# Shaping a nanobody against CutA

A lone tryptophan stands out at this site on CutA, a divalent-cation tolerance protein from Thiofilum. It sits on a strand, in a surface that also includes helices and loops.

Target sequence: MTANHLILLTSWPDLTAAQQAAKLFVEQHLAACVKLIPQAQSFYIWDNQLEESTETILIIKTTQQQYQALQETLIRIHPYQVPELIGYPASHGLPAYLAWIEQSTQ

Starting nanobody: QVQLAESGGGLVQPGGSLRLSCSASGGDFSRYAIGWYRQAPGKQRELVASIYGREDDYTNYADSVKGRFTISRDNVEKRVYLEMNNLKPEDTAVYYCNAIEGRRHYWGQGTQVTVSS

The predicted pose of the binder on its target:
């Protein structure tokens, strides 16, 4: 069974830019909802060095139908050359909420 | 290695205008995400404006500066500008140029902007 509803995670280096991206995704019907969690600490290896940064996490509710358009937009507007974008299928959801996600991404 | 230098700061009266400039050297300027941040005394550094995008320039602005500030870039001269109009005392801060190459941030030394009667 292919899940129609997606939960996407992406991280942005700045809250202001993340807020503008969130607004764009919702206004363009690429996402039903974008929830922002600021002040996340990220640890990773980059260029063989341990890096630490403060980022804003975006939790995006959307549909399989909109994923490619959302990805294309995100790549265009994201400040990183290889932006974080990872998706999960929603295995369960309140039916009315899932319907709302579908209606909002048309 | 990316190196950034800011200029154009100064003292200005409320309602006045300034133009900040940031020169960048090293790397491929056209691929950078470039922005202006500011830090007032006792406050955290905040994004003021940024410009990036792969096909068209994509700009972000803090709500507090929308409609008053404009960011632009010149890929030939490797410069980024911040046009600041209708300046207010709350715009007083050290303004820093920032470039993102890959995932790494590079910062200039900062330029002071003071808006006071």
């Amino acid at each position: 069974m292919t899940a129609n509803h997606l939960i996407l995670l992406t991280s942005w280096p700045d809250l202001t830019a993340a807020q503008q991206a969130a607004k764009l995704f919702v206004e363009q019907h690429l996402a039903a909802c974008v929830k922002l969690i600021p002040q996340a600490q990220s640890f990773y290896i980059w260029d063989n060095q341990l890096e630490e940064s403060t980022e804003t996490i975006l939790i995006i509710k959307t549909t399989q139908q909109q994923y490619q358009a959302l990805q294309e937009t995100l790549i265009r507007i994201h400040p990183y050359q290889v932006p974080e974008l990872i998706g999960y299928p929603a295995s369960h959801g309140l039916p009315a909420y899932l319907a709302w996600i579908e209606q909002s991404t048309q | 290695q990316v190196q950034l230098a800011e200029s154009g700061g100064g003292l200005v009266q409320p309602g006045g205008s300034l133009r900040l400039s940031c020169s960048a050297s090293g790397g491929d300027f056209s691929r950078y995400a470039i922005g202006w941040y500011r830090q007032a005394p006792g406050k955290q550094r905040e994004l003021v404006a940024s410009i990036y995008g792969r096909e068209d320039d994509y700009t972000n602005y803090a709500d507090s500066v929308k409609g008053r500030f404009t960011i632009s870039r010149d890929n030939v001269e490797k410069r980024v500008y911040l046009e600041m109009n209708n300046l207010k005392p709350e715009d007083t801060a050290v303004y820093y140029c920032n470039a993102i190459e890959g995932r790494r941030h590079y910062w200039g030394q900062g330029t002071q902007v003071t808006v006071s009667s």

All structures and binding outcomes here come from prediction, not measurement. Each design makes swaps in the template, the best nanobody so far. Numbering runs sequentially along each chain rather than following an antibody scheme, and residues are the nanobody's unless assigned to the target, CutA.

## CDR1 and CDR2 beside the target's proline

What does p.Tyr52Lys/p.Tyr58Phe do in CDR2? The pair is expected to reduce affinity. Tyr52 lies against CutA's Ile77, His78 and Pro79, whereas lysine hydrogen-bonds to nearby backbone and leaves the isoleucine and proline. Phe58 lacks the hydroxyl that bonded to CutA's Gln20. Either loss could be responsible.

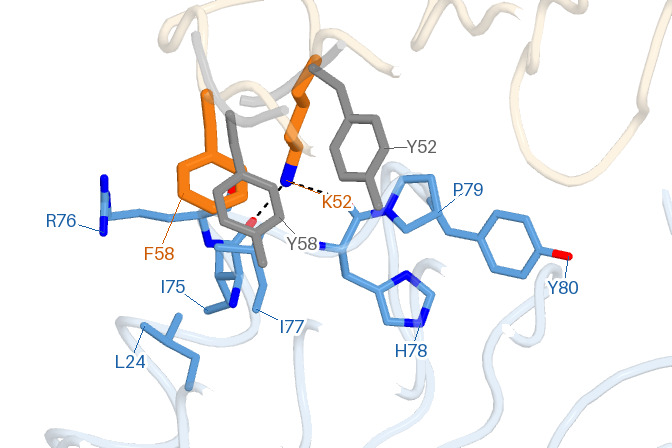
The p.Tyr52Lys/p.Tyr58Phe swaps, with old side chains gray, new ones orange and target residues, including Arg76, Ile77 and Pro79, blue. Dashes in these pictures mark polar contacts in a single prediction; the description keeps to bonds found in a majority of the models.

How does p.Ala33Phe fare in CDR1? It is predicted to diminish binding sharply. Ala33 rests against CutA's Pro79, and with phenylalanine the nanobody cannot be placed reliably. A ring probably does not fit where the methyl group sat.

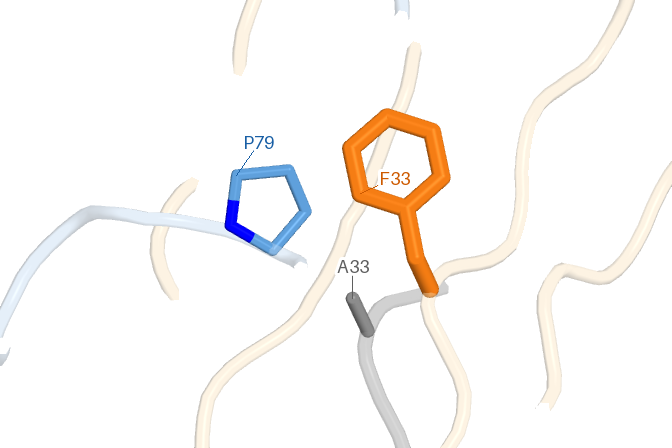
The p.Ala33Phe swap beside target Pro79.

## CDR3 near the tryptophan

What follows from p.Gly102Asp? Predicted affinity is essentially unchanged, so the template stays. Glycine only grazes the target, while aspartate meets CutA's Trp46 and bonds to the backbone of its Gln81 and Val82. The cost of partly burying a charge may cancel these gains.

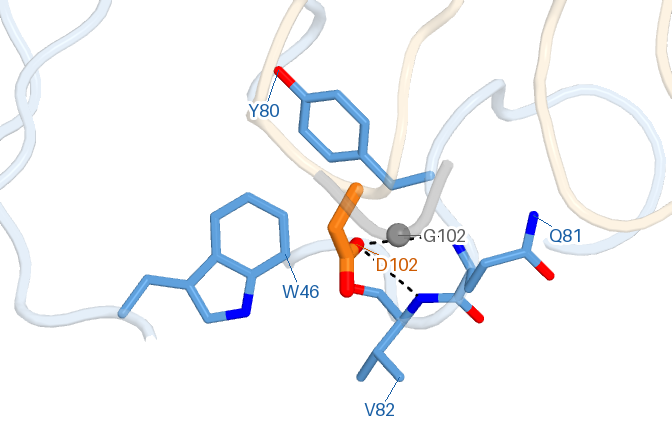
The p.Gly102Asp swap among target Trp46, Tyr80, Gln81 and Val82.

And p.Gly102Asn/p.Arg104His? This design is expected to enhance affinity and becomes the template. Asn102 bonds to the backbone of CutA's Gln81 and Val82 without bringing a charge. His104 trades arginine's salt bridge to CutA's Glu51 for a hydrogen bond, and settles against the target's Trp46. Both changes look useful, but their shares cannot be separated.

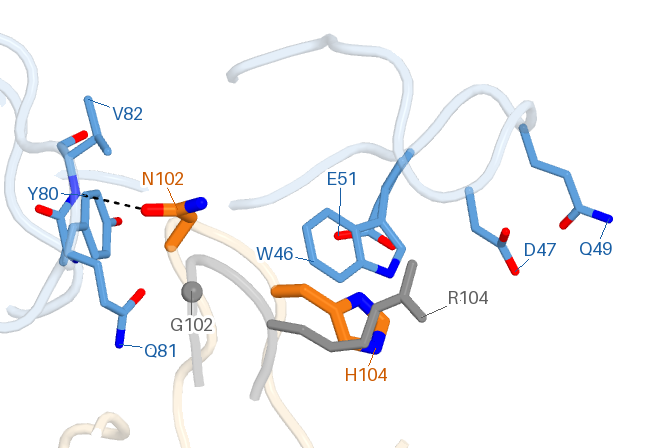
The p.Gly102Asn/p.Arg104His swaps near target Trp46, Glu51, Gln81 and Val82.

## The central loop and its flanks

How does p.Tyr52Arg/p.His104Lys compare? It is expected to reduce affinity greatly. Lys104 keeps contact with CutA's Trp46 and forms a salt bridge to its Glu51. Arg52 bonds to helix backbone but abandons the target's His78 and Pro79. As with lysine at 52, polar bonds may be poor compensation for lost packing, though neither swap is isolated.

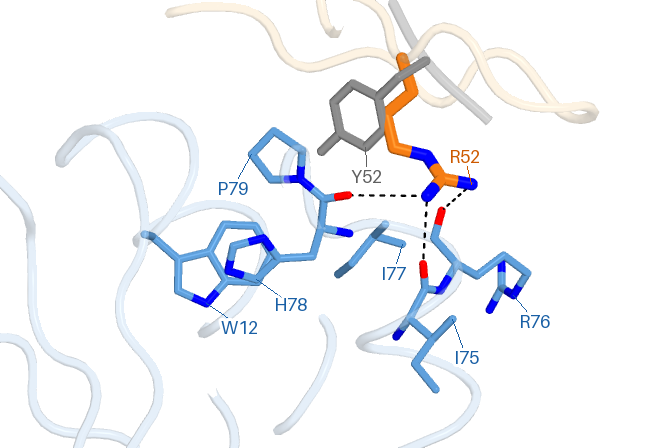
The p.Tyr52Arg swap beside target Arg76, Ile77, His78 and Pro79.

What happens with p.Ile100Leu/p.Glu101Ala in CDR3? Predicted binding holds about level, and the template stands. Leucine, like isoleucine, touches CutA's Pro13 and Tyr80, and alanine, like glutamate, touches its Trp46. Farther away, Thr59 and Asn60 lose hydrogen bonds to the target's Gln20.

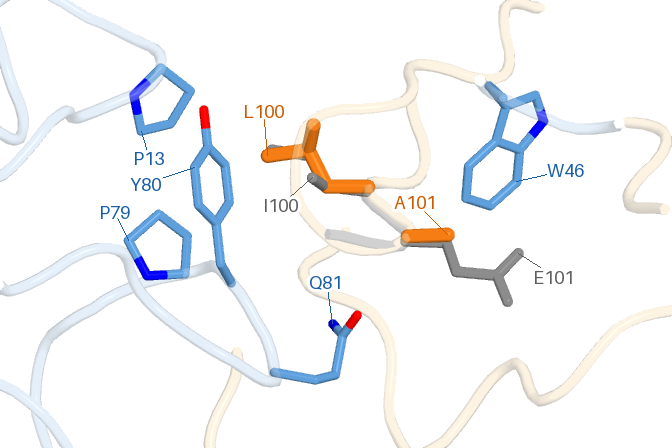
The p.Ile100Leu/p.Glu101Ala swaps with target Pro13, Trp46 and Tyr80.

What about p.Ile100Leu alone? It is predicted to boost binding and is carried forward. Leucine keeps the same packing against CutA's Pro13 and Tyr80 and the same backbone bond to its Gln81, so the contacts do not explain the gain. Its different branching may fit better. The comparison also suggests that p.Glu101Ala offset the benefit in the previous design.

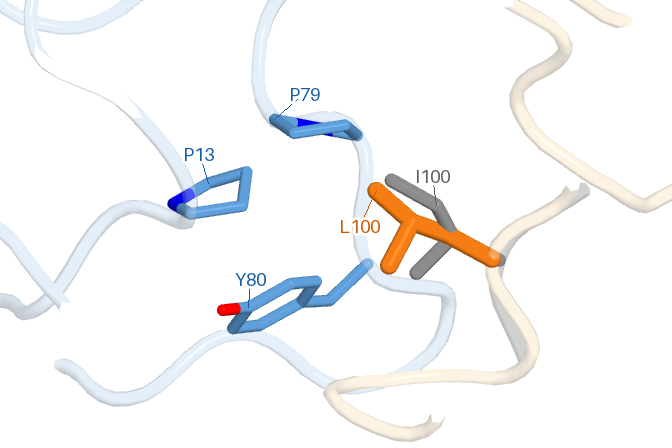
The p.Ile100Leu swap beside target Pro13, Pro79 and Tyr80.

## CDR2 on the helices, CDR3 on the loops and strands

What is the effect of p.Tyr32Val/p.Tyr58Asn? Together they are expected to reduce affinity. Position 32 in CDR1 only brushes CutA's Gln81 with either side chain. Asn58 bonds to the backbone of CutA's Arg76 but gives up tyrosine's contacts with the target's Gln20 and Ile77, making it the likelier cause.

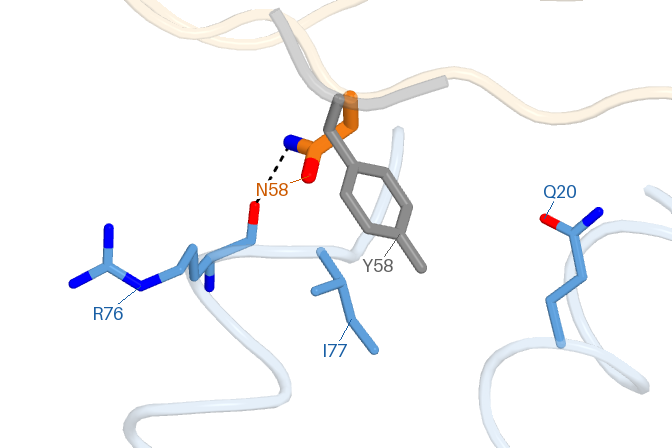
The p.Tyr58Asn swap near target Gln20, Arg76 and Ile77.

Where does p.Tyr58Met/p.Leu100Asp lead? It is predicted to diminish binding severely. Methionine still touches CutA's Ile77 but loses the bond to its Gln20. Asp100 hydrogen-bonds to the target's Tyr80 while losing contact with its Pro13. A carboxylate probably suits this nonpolar patch poorly, although both swaps may contribute.

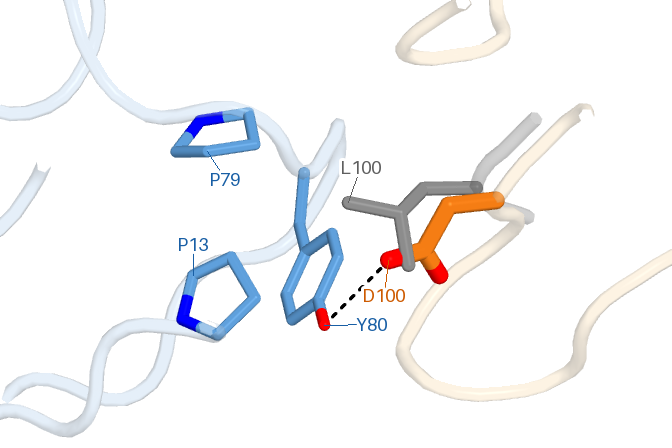
The p.Leu100Asp swap among target Pro13, Pro79 and Tyr80.

How does the template respond to p.Tyr58Phe/p.Arg103Ser? The swaps are expected to reduce affinity by a wide margin. Phe58 lies against CutA's Arg76 and Ile77 but cannot bond to its Gln20. Ser103 still contacts the target's Tyr44 and Tyr80, yet arginine's salt bridges to CutA's Glu55 and Glu84 disappear. Leaving those acids unpaired plausibly compounds the missing hydroxyl.

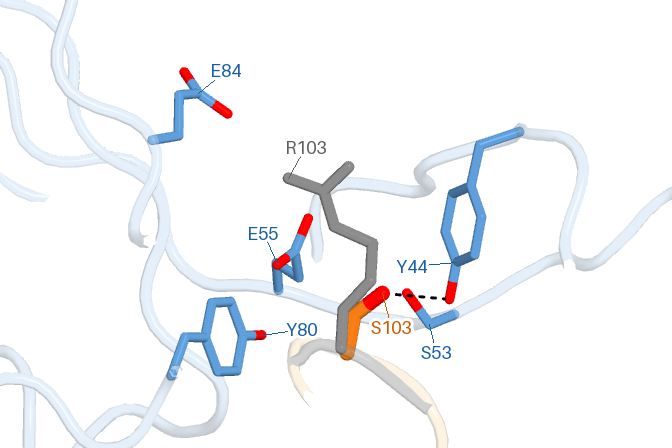
The p.Arg103Ser swap with target Tyr44, Glu55, Tyr80 and Glu84.

What comes of p.Tyr58Asp/p.His104Ser? This pair is predicted to diminish binding greatly. Asp58 exchanges tyrosine's contacts for a salt bridge to CutA's Arg76, and Tyr52 shifts off the target's Ile77 and His78. Ser104 retains hydrogen bonds to CutA's Trp46 and Glu51 without histidine's packing. Polar contacts alone seem unable to replace the two rings.

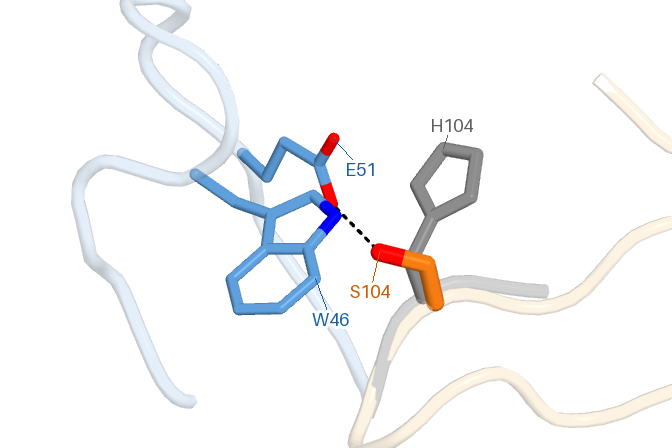
The p.His104Ser swap beside target Trp46 and Glu51.

Does p.Thr59Gln in CDR2 matter? It is expected to reduce affinity. The backbone of Thr59 bonds to CutA's Gln20, which Gln59 hardly reaches, and neighbouring Tyr58 loses its own bond to that residue. The swap appears to disturb how this stretch sits against the helix in this template.

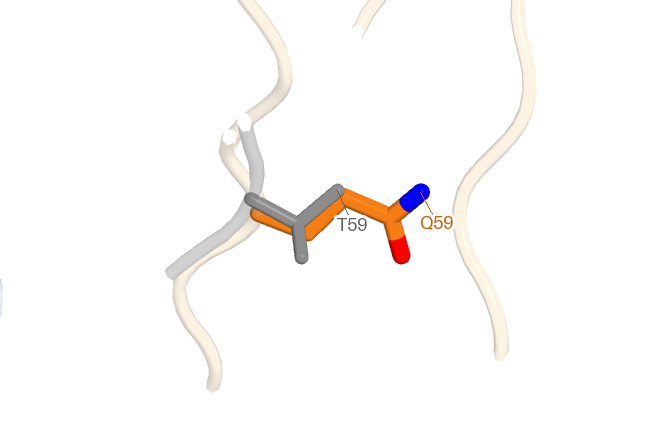
The p.Thr59Gln swap, with no target residue near enough to draw.

How does p.Tyr58Arg/p.Tyr106Asn turn out? It is predicted to diminish binding steeply. Arg58 loses the bond to CutA's Gln20 and scarcely meets its Ile77. In CDR3, Tyr106 only skimmed the target's Trp46, and asparagine makes no lasting contact. The larger contact loss points to position 58, though Tyr106 could also support its own loop.

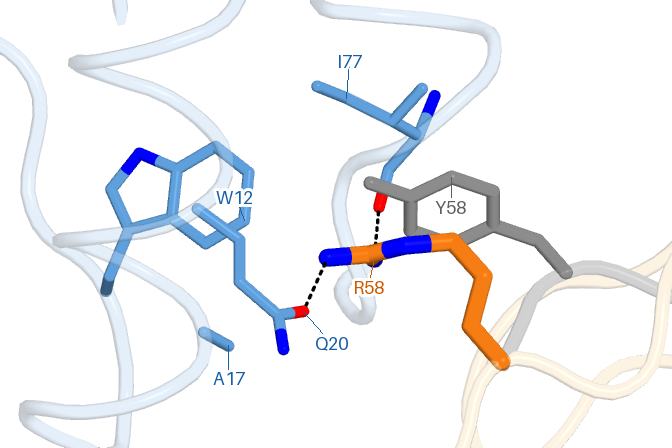
The p.Tyr58Arg swap near target Trp12, Ala17, Gln20 and Ile77.

## Across the CDR2 and CDR3 surfaces

What does p.Tyr52Val/p.Thr59Gln/p.His105Arg bring? The trio is expected to enhance affinity and becomes the template. Val52 drops tyrosine's hydrogen bond but preserves its packing against CutA's Ile77, His78 and Pro79. Where His105 had no stable partner, arginine forms a salt bridge to the target's Asp14 and bonds to the backbone of its Pro13.

Gln59 here keeps the backbone bond to CutA's Gln20 that it lost when tried alone, so its effect seems to depend on context. Arg105 is an appealing explanation for the gain, but no design tests it separately.

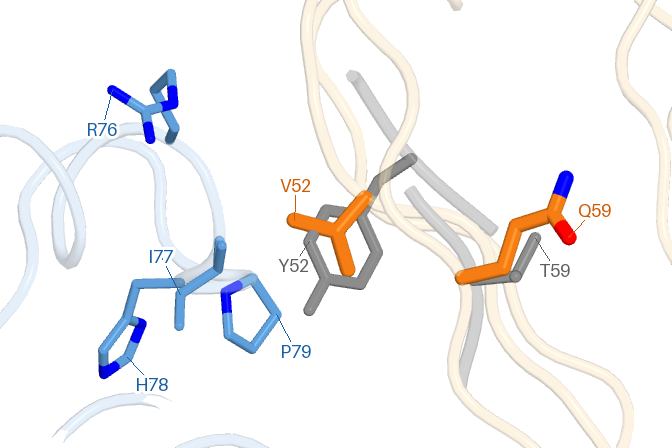
The p.Tyr52Val/p.Thr59Gln swaps with target Arg76, Ile77, His78 and Pro79.

What does p.Tyr58Arg do by itself? It is expected to reduce affinity substantially. Arginine touches CutA's Ile77 but loses both the packing and the hydrogen bond with its Gln20, while Val52 and Gln59 also shed contacts. This isolates position 58 and suggests that tyrosine helps seat the surrounding CDR2.

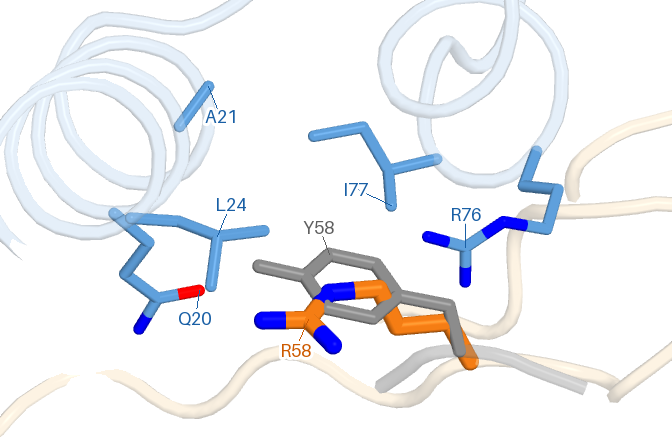
The p.Tyr58Arg swap among target Gln20, Leu24, Arg76 and Ile77.

And how does p.Asn102Arg/p.His104Lys/p.Arg105Asn fare? It is predicted to diminish binding heavily. Arg102 gains a salt bridge to CutA's Asp47 but forfeits asparagine's bonds to the backbone of the target's Gln81 and Val82. Lys104 and Asn105 keep no steady hold, releasing CutA's Glu51 and Asp14. The new charge pair apparently cannot repay these combined losses.

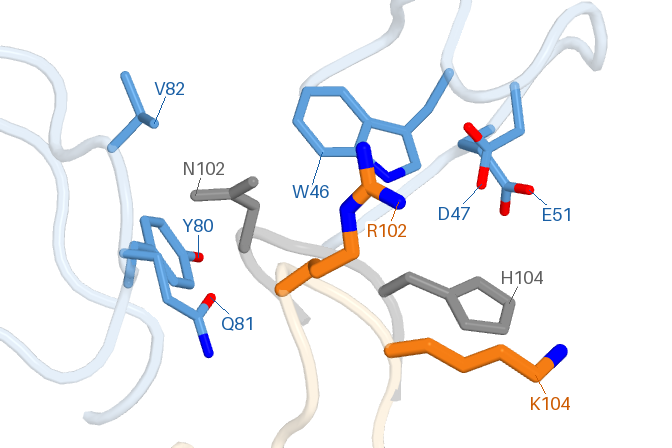
The p.Asn102Arg/p.His104Lys swaps near target Trp46, Asp47, Glu51 and Gln81.

## The whole interface

The best design carries p.Tyr52Val/p.Thr59Gln/p.Ile100Leu/p.Gly102Asn/p.Arg104His/p.His105Arg, a combination predicted to boost binding greatly over the start, with a confidently modelled interface.

Final nanobody: QVQLAESGGGLVQPGGSLRLSCSASGGDFSRYAIGWYRQAPGKQRELVASIVGREDDYQNYADSVKGRFTISRDNVEKRVYLEMNNLKPEDTAVYYCNALENRHRYWGQGTQVTVSS

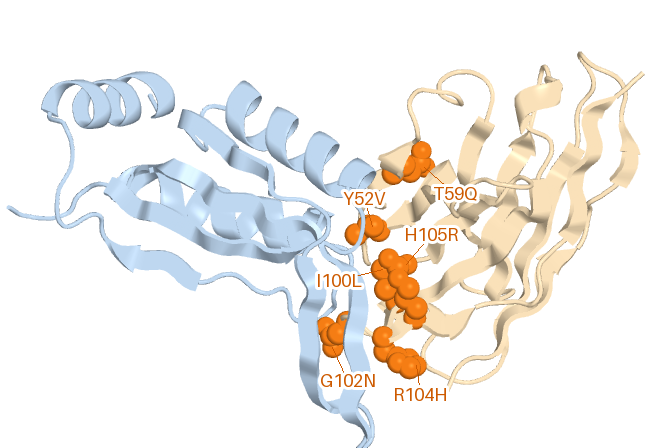
The final complex, with the target pale blue, the nanobody pale orange and side chains that differ from the start as orange spheres.

On CutA's helices, the predictions favor tyrosine at 58, whose ring covers the target's Ile77 while its hydroxyl reaches the target's Gln20. Every design replacing it lost predicted affinity, though only arginine was tried alone. Around CutA's Pro79 and Tyr80, they favor fitted nonpolar side chains: small alanine at 33, leucine at 100, and a residue at 52 that preserves packing, such as valine or tyrosine.

In the rest of CDR3, the evidence comes mostly from combined swaps. It favors neutral asparagine at 102 for bonding to the target's backbone and histidine at 104 against CutA's Trp46 and Glu51. Arginine suits 103, facing the target's Glu55 and Glu84, and 105, facing its Asp14.

The predictions argue against bulk at 33, long positive side chains at 52, an acid at 100, and new salt bridges bought at the expense of existing packing and hydrogen bonds.